The starting design was a nanobody (VHH) that sat with its CDR2 and CDR3 against strands and neighbouring loops of its target, a DUF6876 domain-containing protein from Bacteroidota. Every structure and binding effect described here was computed, and none was measured.

Target sequence: MRNANHYFGSHNGSENFYCHKPSLILYTDGVKELAEGCSAYWLIDLIISHQCHRDINLERFQVWDLKRVQDNVFTILATDGNHNEVTSQEIPFSDFPYDLATVWLVDGCLMLPSEY

Starting design: QVQLVESGGGLVQAGGSLRLSCAASGSTSNIFVTGWYRQAPGKQRELVAAIFPRGFTHYADSVKGRFTISRGNAKNTVYLQMNSLSVEDTAVYYCAARLSGGGIVLLRPEEFDYWGQGTQVTVSS

Here is the predicted structure of the unmutated complex.
């Protein structure tokens, strides 16, 4: 089982921030490198798109887990950091190269857990 | 146009606390990031803390755990709570605002569009 966070885990903080302009959600150097290295800007966009739902947007701390189910089929699960599900979505096709990835959304900033 | 006015500076003994306020007026709806900077005599202006529209906060390493940046209920005022002050915190503190979030967000002084006049904080031993 290959976890993307192990390959990008050298990010222990962020020197720069990047802004998704319509939402004003930020992301860190580590998230940017994951998105570029895995051709996964779609993951950032997917997480941001869920923030249009009030009940999700009200969660100030969100854990987003991308998990391979089989072949190119994935699921994404958002929890509140206490193992309570906030939302989930099946991803019927992705060429994401790893089996697992975790990104946190903290007060409107997407970061790798190692950057907290 | 945006106008920033700092208040709350003064003289305090080491180990003490102060709360600075930055009141913004004018066309404030477009402020993307508000920051606190400080400048000690003979030194360059340095970032202390910044707050972003959705509530994310960023701190200089030298103040983490001691200082807290926050936004007031009306959103026009940003606060800097400074605890466990030491003589090294003596400086003029400036409030700054940046209107644009596009692309890479650098927190260097030249990236900020509006500045307050500054408020003096002096920490005595």
């Amino acid at each position: 089982m290959r976890n993307a966070n192990h390959y990008f885990g050298s990010h222990n903080g962020s020197e720069n921030f990047y802004c998704h302009k319509p939402s004003l959600i930020l992301y860190t150097d580590g998230v940017k490198e994951l998105a570029e290295g895995c051709s996964a800007y779609w993951l950032i966009d997917l997480i941001i798109s869920h923030q249009c739902h009030r009940d999700i947007n009200l969660e100030r701390f969100q854990v987003w887990d991308l998990k391979r189910v089989q072949d190119n089929v994935f699921t994404i699960l958002a929890t509140d950091g206490n193992h309570n599900e906030v939302t989930s979505q099946e991803i019927p096709f992705s060429d994401f190269p790893y089996d697992l990835a975790t990104v946190w959304l903290v007060d409107g900033c997407l970061m790798l857990p190692s950057e907290y | 146009q945006v106008q920033l006015v700092e208040s709350g500076g003064g003289l305090v003994q080491a180990g003490g606390s102060l709360r600075l306020s930055c009141a913004a007026s004018g066309s404030t709806s477009n402020i993307f990031v508000t920051g606190w900077y400080r400048q000690a005599p003979g030194k360059q202006r340095e970032l202390v803390a910044a707050i972003f529209p959705r509530g994310f906060t960023h701190y200089a390493d030298s103040v983490k755990g001691r200082f807290t940046i926050s936004r007031g209920n009306a959103k026009n005022t940003v606060y800097l709570q400074m605890n466990s002050l030491s003589v090294e915190d003596t400086a003029v503190y400036y409030c700054a605002a940046r209107l644009s979030g596009g692309g890479i967000v650098l927190l260097r002084p030249e990236e900020f569009d509006y500045w307050g006049q500054g408020t003096q904080v002096t920490v005595s031993s």

Numbering runs sequentially along each chain, with no antibody scheme. In CDR1, F32 lay against target C19 and L24. In CDR2, F52, P53 and H58 met target L26, L24 and F17, respectively. Binder R54 hydrogen-bonded to target N57 and the S23 backbone while resting on I25 and G108. Binder F56 covered target F17, L26, D107, C109 and M111, and shared a backbone hydrogen bond with D107. In CDR3, G103 and V105 paired their backbones with target C19 and F17, and between them I104 leaned on target N16 and Y18. This design was the first template, the running best on which edits were made.

The first edit, H58→Y in CDR2, gave a poorer predicted binder. Histidine had rested on target F17, but the tyrosine design could not be placed reliably on the target, so its contacts offered no explanation.

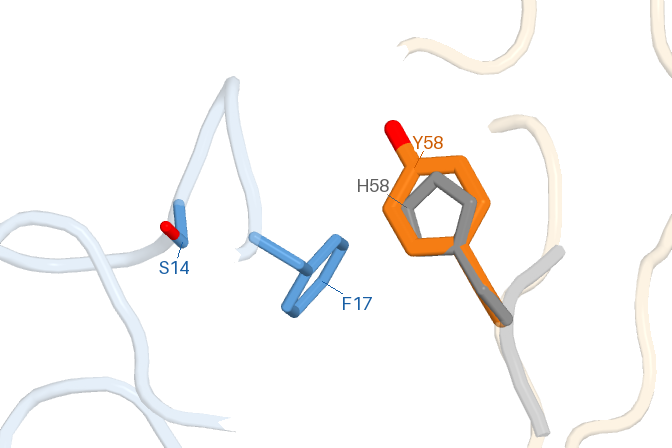
H58→Y beside target S14 and F17, with the old side chain in gray, the new one in orange and target residues in blue. In every panel, a dashed line is a polar contact in that particular model; some don't hold up in repeat predictions, and the text doesn't count them.

With F56→R, I104→V and L106→K together, predicted affinity was lower. Arginine kept the backbone bond to target D107 but packed only against C109, and binder H58 lost target F17. The CDR3 contacts changed little: valine still met target N16 and Y18, and lysine, like leucine, only grazed N16. The missing ring at binder position 56 was the likeliest cause, though this design did not isolate it.

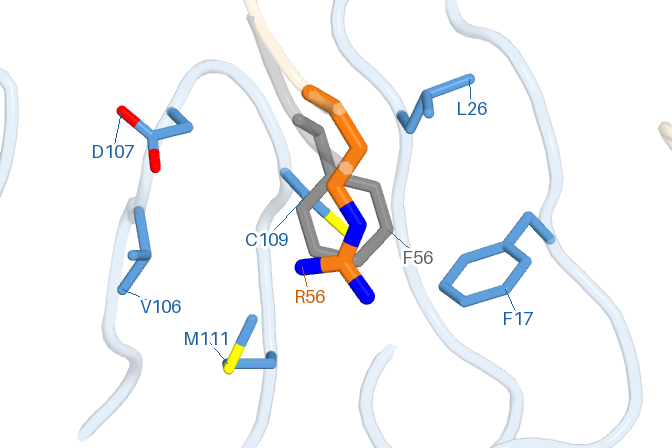
F56→R with target F17, L26, V106, D107, C109 and M111.

F56→L alone was computed to be strongly unfavorable. No dependable binding geometry emerged. Leucine is hydrophobic but smaller than phenylalanine, which suggested that the patch around target F17, C109 and M111 needed the reach and flat face of a ring.

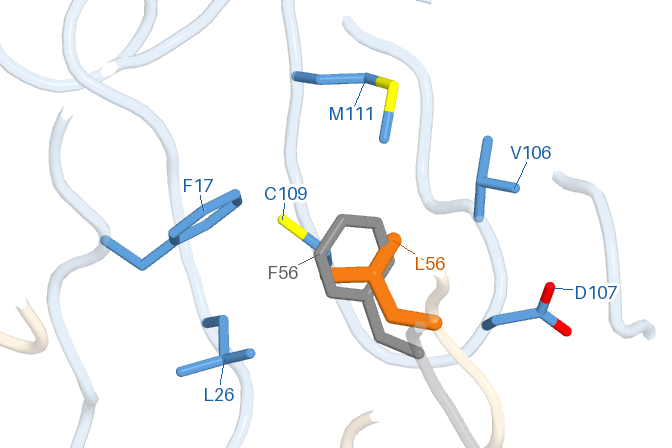
F56→L among target F17, L26, V106, D107, C109 and M111.

After R54→T in CDR2, predicted affinity was far lower. The placement of this design was also uncertain. Threonine is probably too short to replace an arginine that lay along target I25 and G108 and donated hydrogen bonds to S23 and N57.

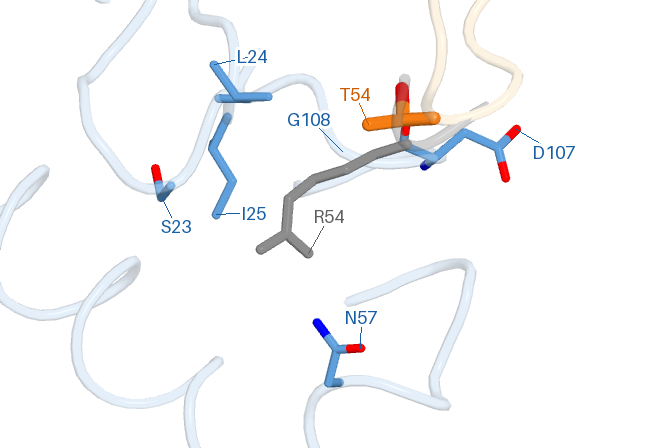
R54→T near target S23, L24, I25, N57, D107 and G108.

Combining F32→P, R54→S and F56→R made a much poorer predicted binder. The edits removed aromatic rings from CDR1 and CDR2 along with the side chain that reached target N57. Without a trustworthy model of the complex, the loss could not be divided among them.

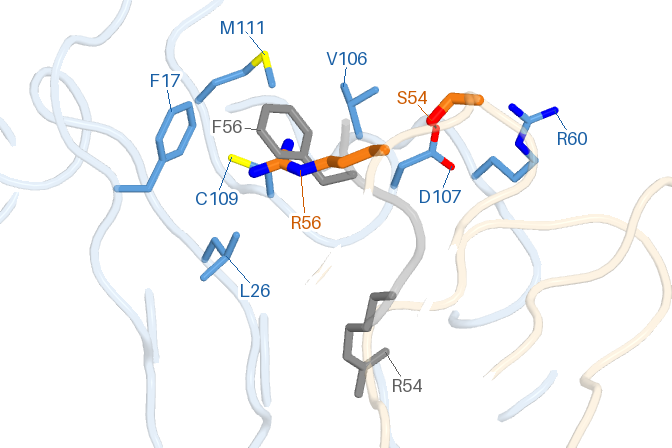
F56→R and R54→S with target F17, L26, R60, V106, D107, C109 and M111.

P53→V in CDR2 gave a far better predicted binder, which became the template. Valine met target L24 just as proline had, so the contacts alone did not explain the gain. Its branched side chain may have fitted the leucine more closely, or releasing proline's backbone constraint may have let the loop settle.

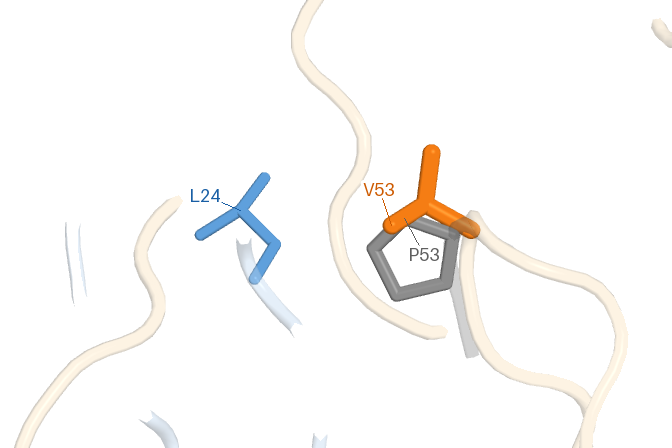
P53→V beside target L24.

On the V53 template, H58→Y was computed to be unfavorable and was not kept. Tyrosine rested on target F17 as histidine did. The larger ring found no new partner, and the reason for its cost was not evident.

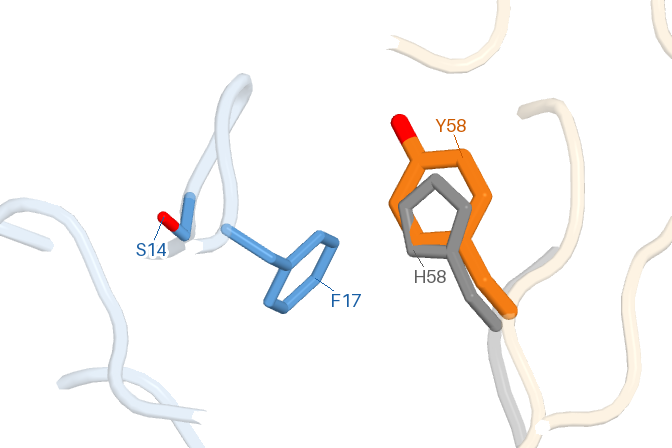
H58→Y with target S14 and F17.

G103→H in CDR3 left predicted affinity about the same, and the template stood. The backbone bond to target C19 survived, but the imidazole added no steady contact. Elsewhere, binder F56 lost target L26 and binder I104 lost target N16. The position evidently had room for a side chain.

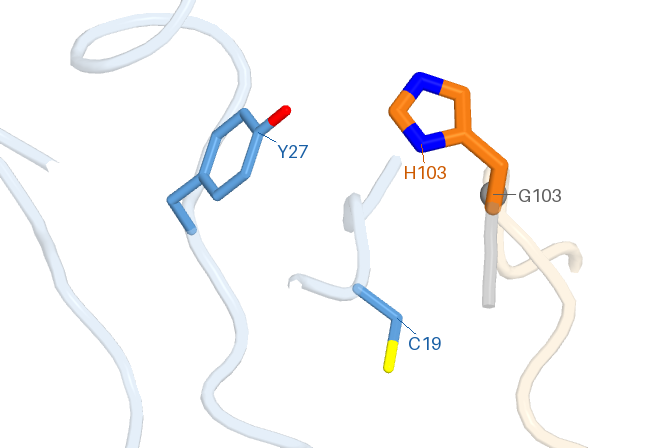
G103→H near target C19 and Y27.

The next design carried S100→I, G103→E and I104→L, all in CDR3, and its predicted affinity was higher. It became the template. Serine had made no steady contact, whereas isoleucine reached the hydrophobic target L24. Glutamate kept the backbone bond to target C19, lay against Y18 and hydrogen-bonded to Y27. Leucine preserved the packing on target N16 and Y18, and the backbone of binder G101 gained a hydrogen bond to target K21. The broader CDR3 footprint plausibly accounted for the gain, but no single edit could be credited.

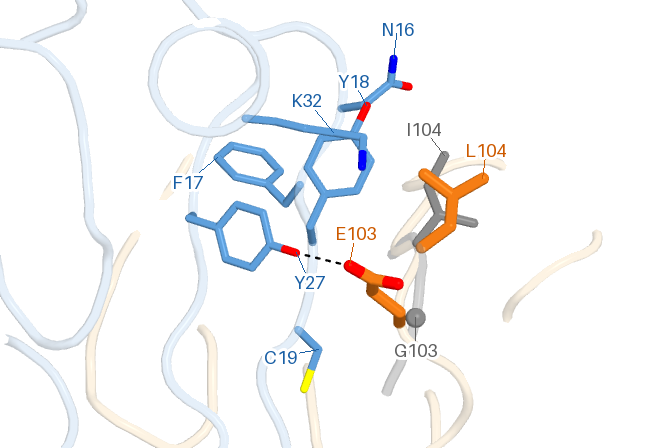
G103→E and I104→L with target N16, F17, Y18, C19, Y27 and K32.

Predicted affinity was far lower with F52→I in CDR2. Isoleucine still touched target L26, but binder F56 lost that residue, and binder L107 lost the contact it had with target F17 in the template. The ring at position 52 may have supported the surrounding packing in a way that a smaller, branched side chain could not.

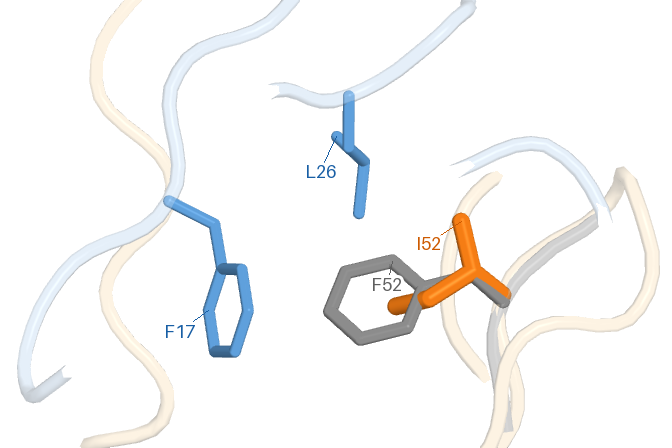
F52→I beside target F17 and L26.

G101→D in CDR3 produced a poorer predicted binder. The backbone bond to target K21 remained, but aspartate formed no salt bridge with that lysine, and binder E103 lost its hydrogen bond to target Y27. Another carboxylate so near the glutamate, or the loss of glycine's flexibility, may have shifted the loop.

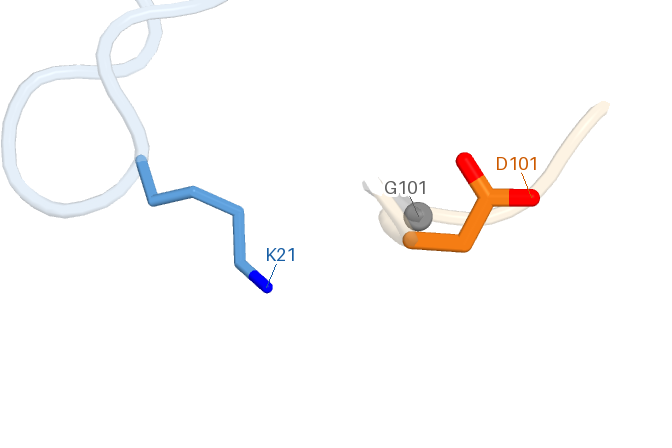
G101→D next to target K21.

L107→M in CDR3 was computed to be roughly neutral, and leucine was retained. Leucine had packed against target F17, while methionine only brushed it, so this contact could apparently loosen at little cost.

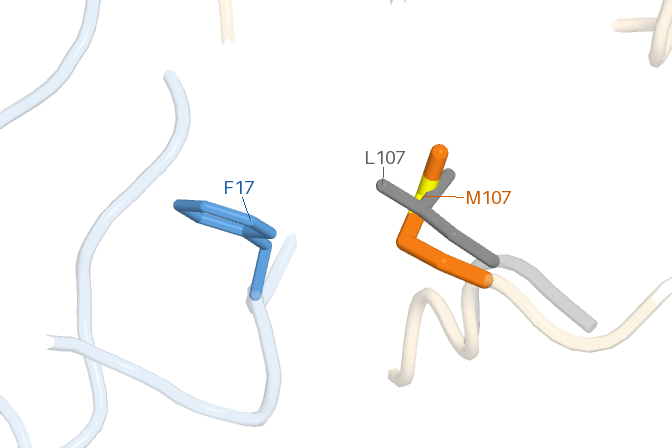
L107→M beside target F17.

F56→R on its own gave a much poorer predicted binder. Arginine held the backbone bond to target D107 and touched L26 and C109, but no longer packed on F17, D107 or M111. Binder R54 also lost target G108, and binder L107 lost target F17. A flexible, charged side chain seemed ill suited to this largely nonpolar patch, and together with the leucine result this pointed to a need for the aromatic ring.

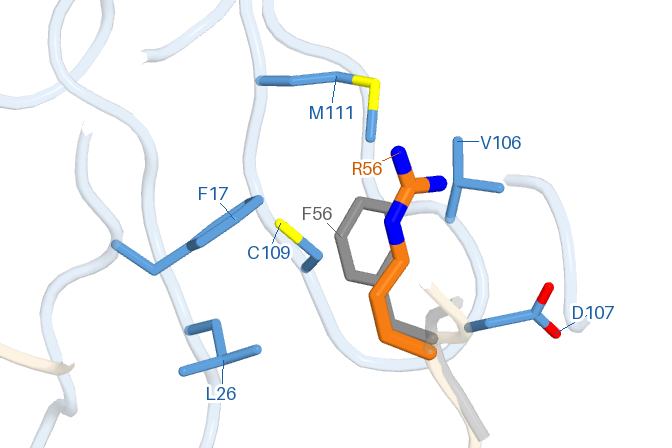
F56→R among target F17, L26, V106, D107, C109 and M111.

In CDR1, F32→L was computed to be favorable and was carried forward into the template. Phenylalanine had by then been lying on target C19, L24 and L26, whereas leucine barely reached C19. Binder F56 lost target L26, but binder E103 gained a salt bridge with target K32. The smaller residue may have let CDR3 seat differently, trading local packing for a charge pair.

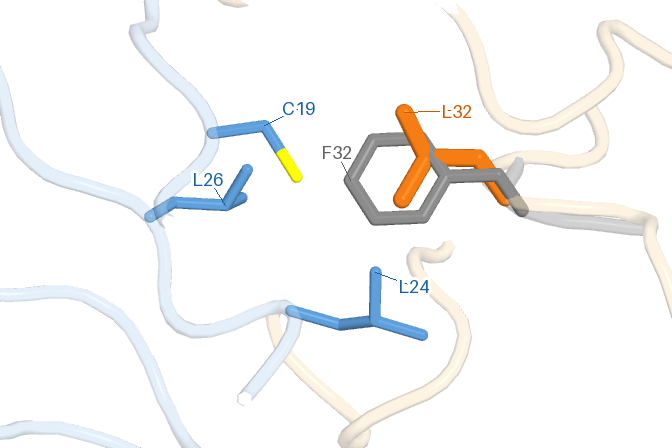
F32→L with target C19, L24 and L26.

With V105→W in CDR3, predicted affinity was much lower. Tryptophan kept the backbone bond to target F17, but its side chain lay on N16 and Y18, whereas valine's had rested on F17. Binder E103 lost its interactions with target Y18, Y27 and K32 and moved against K21. A new backbone bond from binder L106 to target F17 did not compensate, nor did the return of binder F56 to target L26. The bulky indole probably displaced the glutamate.

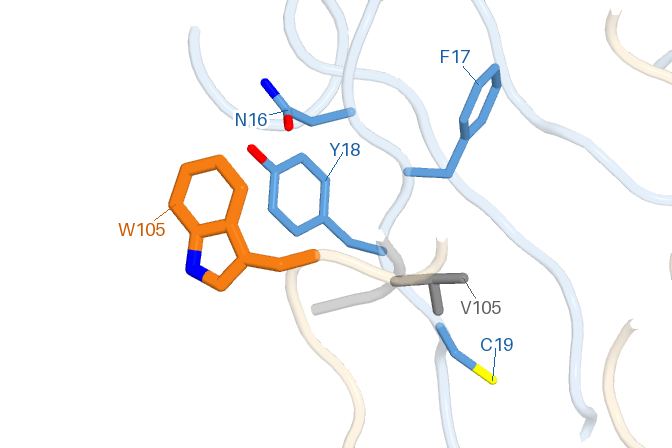
V105→W near target N16, F17, Y18 and C19.

G55→A in CDR2 made neither a better nor a poorer predicted binder, so glycine stayed. Alanine packed against target D107, which glycine had only skimmed, but a methyl group against a charged loop residue seemed to offer little.

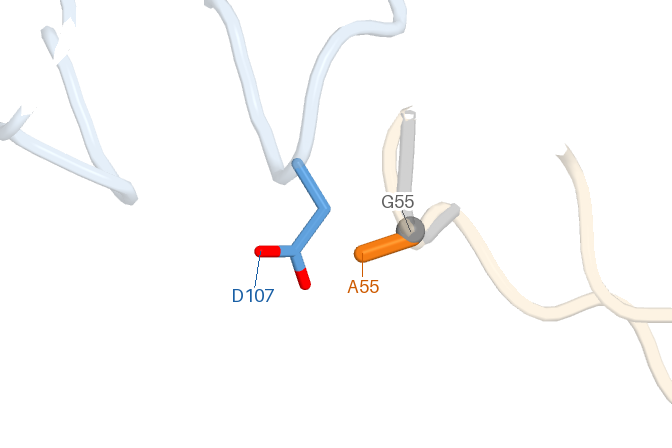
G55→A beside target D107.

L107→Y lowered predicted affinity. Tyrosine lay on target F17 as leucine had, and binder F56 regained target L26, so the contacts did not account for the drop. Since methionine had been tolerated, the site may prefer a flexible nonpolar chain to a rigid ring with a polar tip.

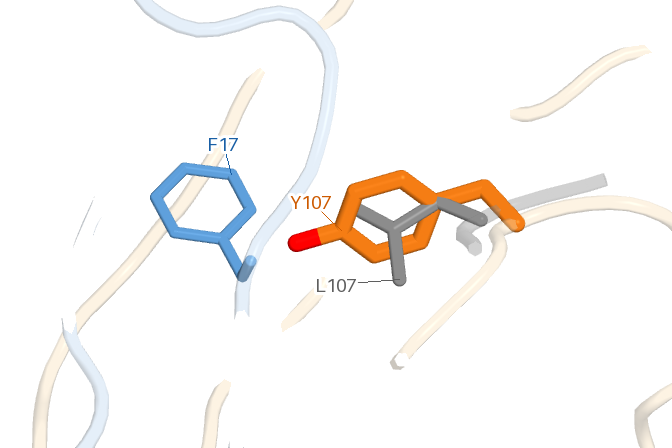
L107→Y next to target F17.

On the template carrying L32, H58→Y left predicted affinity essentially unchanged and was not adopted. Either ring rested on target F17. The same edit had been unfavorable on earlier templates, so its cost appeared to depend on the rest of the interface.

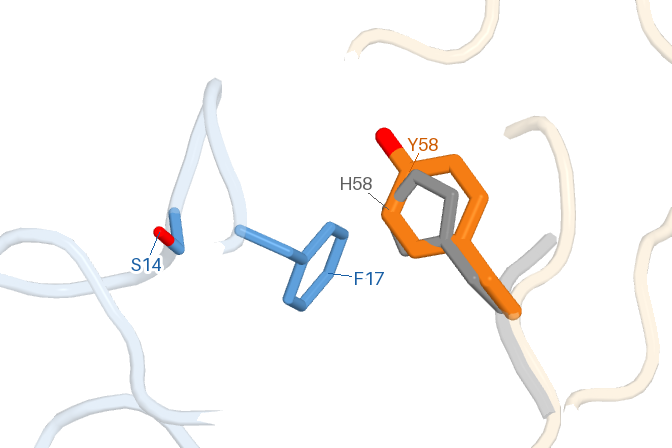
H58→Y alongside target S14 and F17.

The best design overall carried F32→L, P53→V, S100→I, G103→E and I104→L. It was a far better predicted binder than the start, and its interface was modelled with confidence.

Final design: QVQLVESGGGLVQAGGSLRLSCAASGSTSNILVTGWYRQAPGKQRELVAAIFVRGFTHYADSVKGRFTISRGNAKNTVYLQMNSLSVEDTAVYYCAARLIGGELVLLRPEEFDYWGQGTQVTVSS

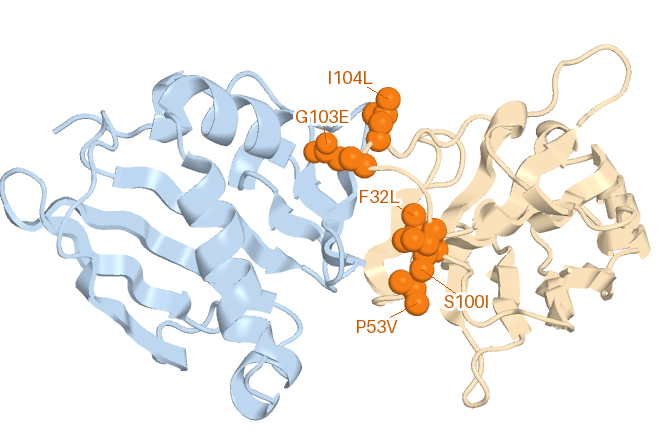
The whole final complex, with the target in pale blue, the binder in pale orange and side chains that differ from the start as orange spheres.

For this target, the predictions favored a CDR2 that covered the hydrophobic strand residues: aromatic F52 on target L26, aromatic F56 across target F17, C109 and M111, and valine over proline at position 53, against target L24. They also favored the long hydrogen-bond donor R54 reaching target S23 and N57. Histidine sufficed at binder position 58, and leucine was preferred to phenylalanine at position 32.

In CDR3, the predictions favored backbone pairing with target F17 and C19, a compact V105, glycine at 101 and leucine or methionine at 107. Binder I100, E103 and L104 were favored as a set, with the hydrophobic residues on target L24 and around N16 and Y18, and the glutamate facing target Y27 and K32. The binder changes they argued against were removing the ring at 52 or 56, shortening 54, and placing aspartate at 101, tryptophan at 105 or tyrosine at 107.